# Editing a nanobody against an Adhaeribacter peptidyl-prolyl isomerase

The surface covered by this nanobody combined an exposed loop with a neighboring patch of aromatic side chains. It belonged to a peptidyl-prolyl cis-trans isomerase from Adhaeribacter. All structures and outcomes described here were computed, and no binding was measured experimentally.

Target: MLPLKNNLFKVLFSLFLLFGFASCQEEYVDPFDPVKQAADDDALIQEYIARDATIKDYTKTASGLYYIKRQAGTDPQIQSGNTVKAHYIGRFLNGQKFDSSYDKNSPMLVTVDKTGVIKGWTEGLKMMQKGEKATLYIPSALAYGRIGSSNIPPNTVLVFDLEILSVTQ

Starting nanobody: QVQLVETGGGLVQAGGSLRLSCATSGFTVSYNTVGWYRQAPGKERELVASISRDGRTDYADSVKGRFTISRDNAKNTISLEMNSLKPDDTAVYYCNIVPSGVAGIFNWGQGTQVTVSS

Residues are numbered sequentially along each chain, without an antibody numbering scheme. At the start, CDR1 lay along the target's K114–G116 loop, while CDR3 reached the target's Y88, Y144 and F160. Each mutant was made from the working design, the best so far, and compared with it.

## N32G

N32G, in CDR1, was disfavored by the calculation. The asparagine had hydrogen-bonded to the backbone of the target's K114 and G116 and rested against T115. Glycine has no side chain to do either job, which may explain why the mutant could not be placed reliably. N32 stayed.

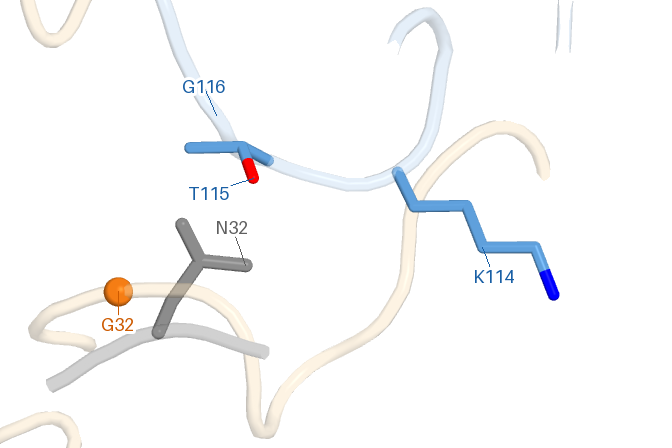
N32G beside the target's K114, T115 and G116, with the old side chain gray, the new one orange and target residues blue. These views use one predicted model apiece and draw its polar contacts as dashes; only those that persist from model to model count as bonds in the text.

## F106H

The calculation favored F106H, in CDR3. The phenylalanine had made no lasting contact, whereas histidine hydrogen-bonded to the backbone of the target's V117 and lay against I118. A ring with polar nitrogens plausibly suited this exposed backbone better. Although the binder's framework residue W108 lost contact with the target's I147, this mutant became the working design.

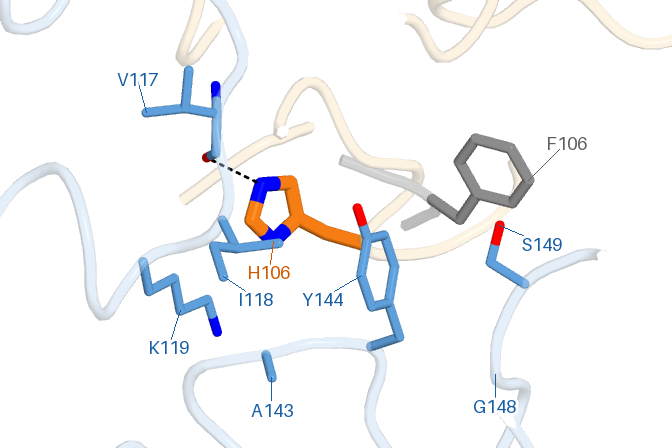
F106H with the target's V117, I118, Y144 and S149.

## V102D

V102D, also in CDR3, was strongly disfavored. In the working design, the valine sat among the target's Y88, M108, V117, W121 and F160, with a main-chain hydrogen bond to I118. The aspartate mutant had no dependable pose. A carboxylate would probably be costly to bury in so hydrophobic a pocket, particularly near the target's acidic D99.

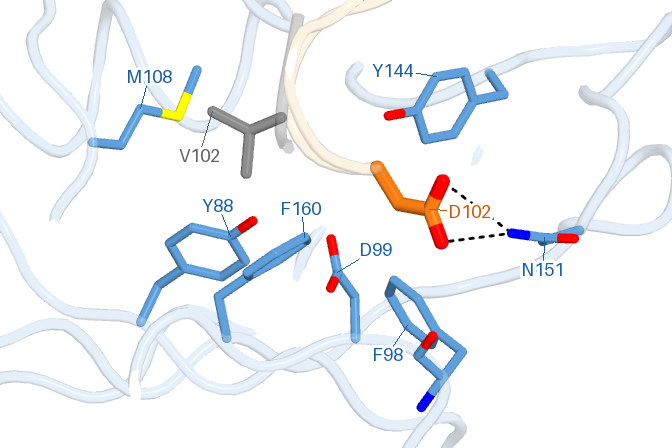
V102D with the target's Y88, D99, M108 and F160.

## G26K

In CDR1, G26K was disfavored by the calculation. The glycine had only grazed the target's D113, and the lysine mutant's position on the target was uncertain. So slight a contact did not explain the result, though the loop may have needed glycine's flexibility. The edit was dropped.

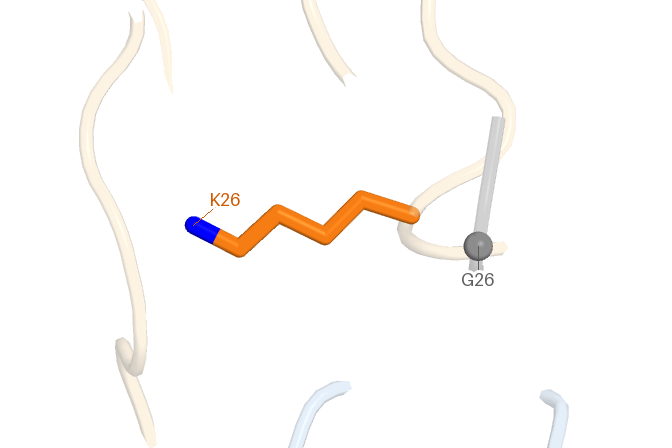
G26K, with no target residue near enough to be drawn.

## G101I

The calculation went heavily against G101I, in CDR3. Glycine had brushed the target's Y88, D99 and Y144, and with isoleucine no convincing complex emerged. A branched side chain may have crowded the pocket entrance or restricted the bend of the loop.

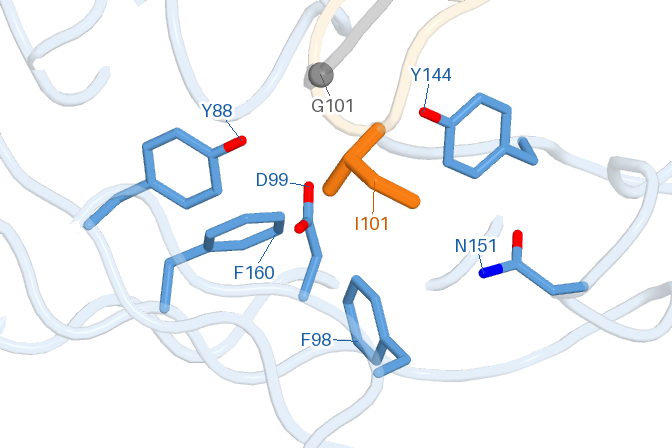
G101I with the target's Y88, F98, D99 and Y144.

## V102G

V102G, in CDR3, was favored by the calculation. Valine's pocket contacts disappeared, and the glycine backbone hydrogen-bonded to the target's D99 instead. The binder's H106 also let go of the target's V117 and I118.

The loop appeared to have shifted by a residue, since the binder's A103 now made the main-chain bond to the target's I118 and touched W121. That rearrangement may have outweighed the lost packing. G102 was carried forward.

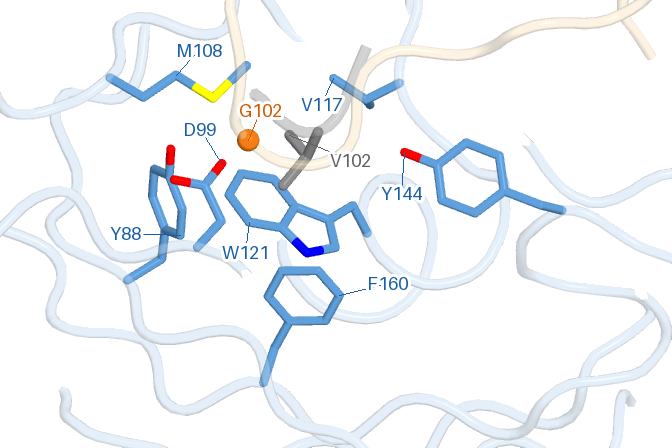
V102G with the target's Y88, D99, V117 and W121.

## T28S, G102L and A103P

Together, T28S in CDR1 and G102L and A103P in CDR3 were favored. Serine kept threonine's packing and main-chain bond with the target's K114. Leucine retained the backbone bond to the target's D99, added one to Y144, and settled against F98, D99 and I152. Proline preserved alanine's contacts with the target's I118 and W121 while also reaching Y88, M108 and F160.

A proline among aromatic rings was chemically apt for an enzyme that acts on prolyl bonds. Fuller hydrophobic packing was a reasonable explanation, but no single edit could be credited. All three entered the working design.

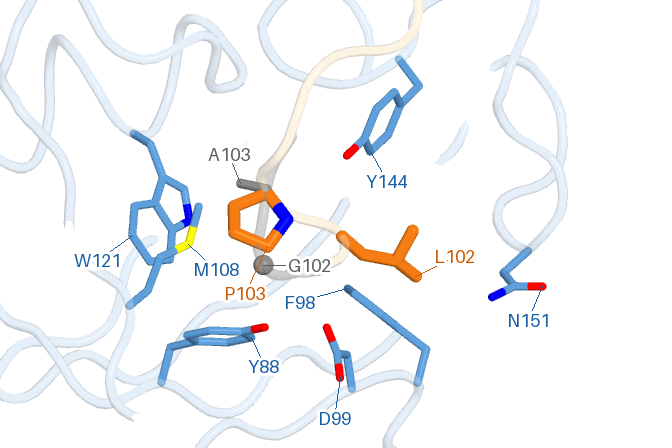
G102L and A103P with the target's Y88, F98, M108, W121 and Y144.

## F27L

F27L, in CDR1, was sharply disfavored by the calculation. The phenylalanine had only skimmed the target's K114 and G116, yet the leucine mutant had no trustworthy pose. Direct contacts did not account for this; the ring may have supported CDR1 from within.

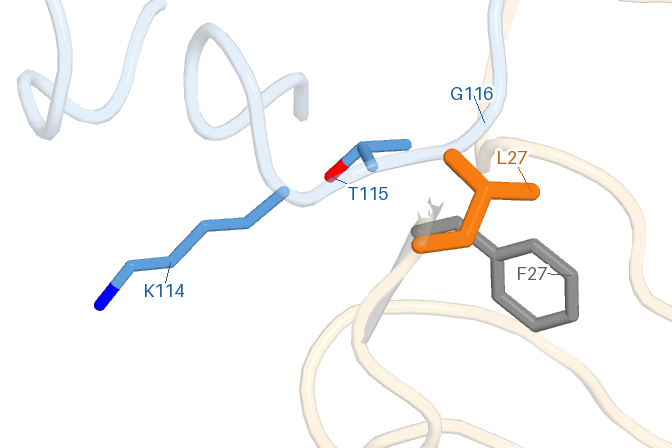
F27L, overlaid on the earlier design's pose, with the target's K114, T115 and G116.

## Y31G

Another CDR1 edit, Y31G, was also strongly disfavored. Tyrosine had lain against the target's T111 and K114, with its backbone hydrogen-bonded to T115. The glycine mutant could not be positioned with confidence, probably because it both removed a broad packing surface and loosened the loop.

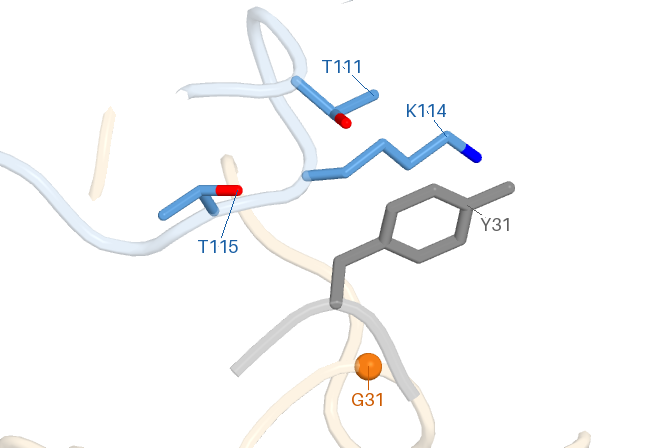
Y31G with the target's T111, K114 and T115.

## N32R

The calculation disfavored N32R, in CDR1, by a wide margin. Asparagine's bonds to the backbone of the target's K114 and G116 gave way to an uncertain pose. Arginine can donate hydrogen bonds, but it is much longer and charged. Taken with the glycine mutant, this suggested that the site needed a short polar side chain.

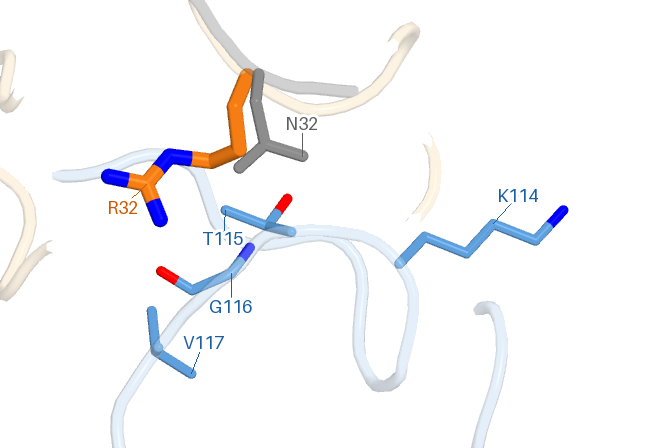
N32R, overlaid on the earlier design's pose, with the target's K114 through V117.

## Y31S, R53F and G101F

The combination of Y31S in CDR1, R53F in CDR2 and G101F in CDR3 was heavily disfavored, and no reliable complex was predicted. Serine removed the ring that had covered the target's T111 and K114. R53 had touched the target's L109 and hydrogen-bonded to T111, a bond that a phenylalanine side chain cannot make. G101F put bulk close to the target's Y88, D99 and K104. Any of these could have contributed, and none was kept.

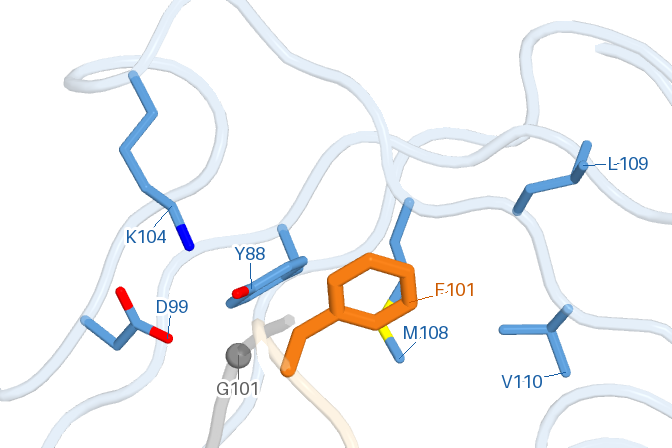
G101F, overlaid on the earlier design's pose, with the target's Y88, D99, K104 and M108.

## S100F

S100F, in CDR3, was strongly disfavored by the calculation. The serine backbone had hydrogen-bonded to the target's K104, whereas phenylalanine found no stable partner. The binder's Y31 and R53 also lost their bonds to the target's T115 and T111, respectively. The large ring may have unsettled the fit beyond its own position.

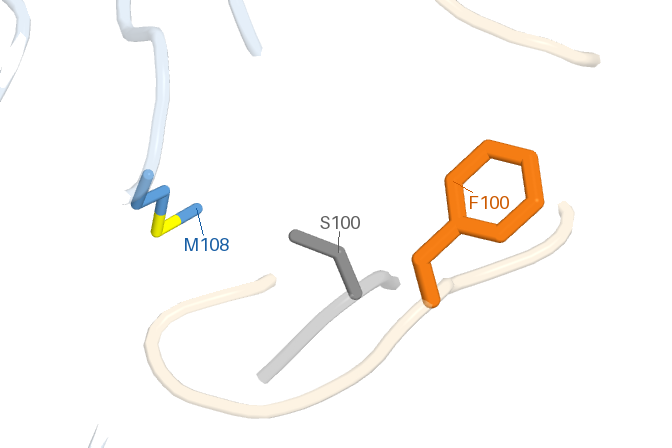
S100F near the target's M108.

## G104H

The calculation favored G104H, in CDR3. Histidine kept glycine's backbone bond to the target's Y144, while its side chain lay against M108 and hydrogen-bonded to the backbone of G116. The binder's H106 also gained contact with the target's Y144 and S149. Imidazole probably suited a spot where a greasy side chain adjoined exposed backbone. This mutant became the working design.

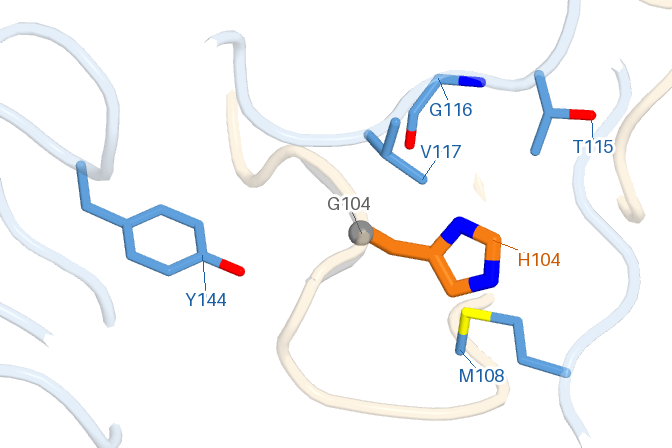
G104H with the target's M108, G116 and Y144.

## G101Y

G101Y, in CDR3, was disfavored by a large margin. Where glycine had made only glancing contacts, tyrosine pressed against the target's Y88, K104 and M108 and hydrogen-bonded to S106 and P107. However, the binder's Y31 lost its bond to the target's T115, and H104 lost its bond to the target's G116. As with isoleucine, bulk here seemed to disturb the overall fit, so glycine stayed.

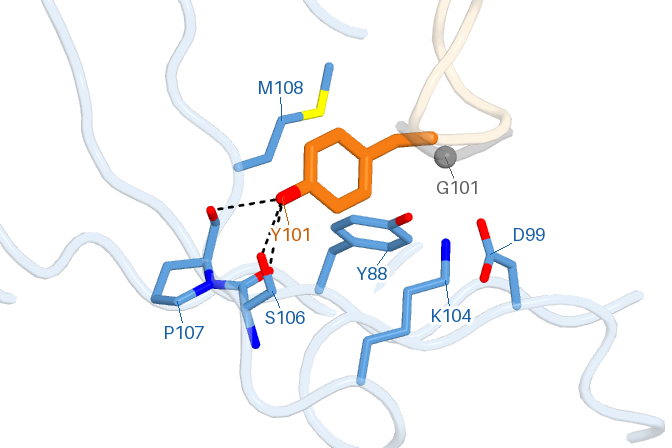
G101Y with the target's Y88, K104, S106, P107 and M108.

## P103M

The calculation strongly disfavored P103M, in CDR3. Methionine kept proline's pocket contacts and added the target's V117, while the binder's L102 gained contact with the target's N151. But the binder's R53 and H104 lost their bonds to the target's T111 and G116, respectively. A longer, more flexible residue may have filled the pocket at the expense of the surrounding geometry. Proline was retained.

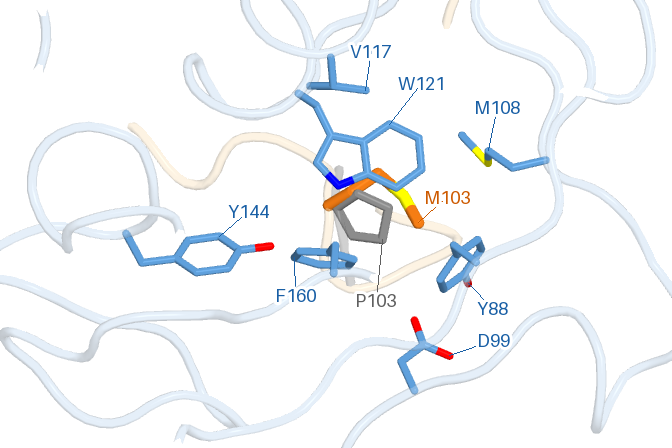
P103M with the target's Y88, M108, V117, W121 and F160.

## What the target wanted from a binder

The best design overall carried T28S, V102L, A103P, G104H and F106H. The calculation favored it greatly over the starting nanobody and predicted its interface with confidence.

Final nanobody: QVQLVETGGGLVQAGGSLRLSCATSGFSVSYNTVGWYRQAPGKERELVASISRDGRTDYADSVKGRFTISRDNAKNTISLEMNSLKPDDTAVYYCNIVPSGLPHIHNWGQGTQVTVSS

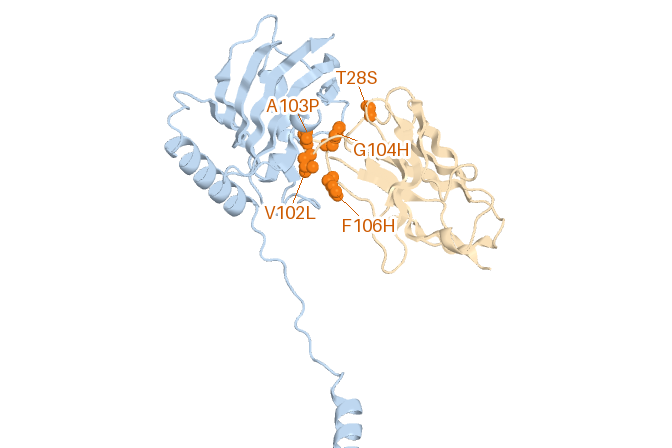
The final complex, with the target pale blue, the binder pale orange and side chains that differ from the start as orange spheres.

The predictions favored a CDR3 with a compact proline at 103 in the target's Y88, M108, W121 and F160 pocket, and a leucine at 102 against the target's F98 and I152, although those edits arrived together. Histidines at binder positions 104 and 106 suited the partly polar rim. The CDR3 backbone mattered too, hydrogen-bonding to the target's D99, K104, I118 and Y144 and, through the binder's I105, to G116.

Along the target's T111–G116 stretch, the predictions favored keeping the binder's Y31 ring and short N32 amide, with R53 supplying a hydrogen bond to the target's T111. They also supported leaving the binder's G26 and F27 alone, despite their slight contacts. The changes to avoid were bulk at binder positions 100 and 101, a negative charge at 102, methionine at 103, and extra local contacts that came at the cost of hydrogen bonds elsewhere.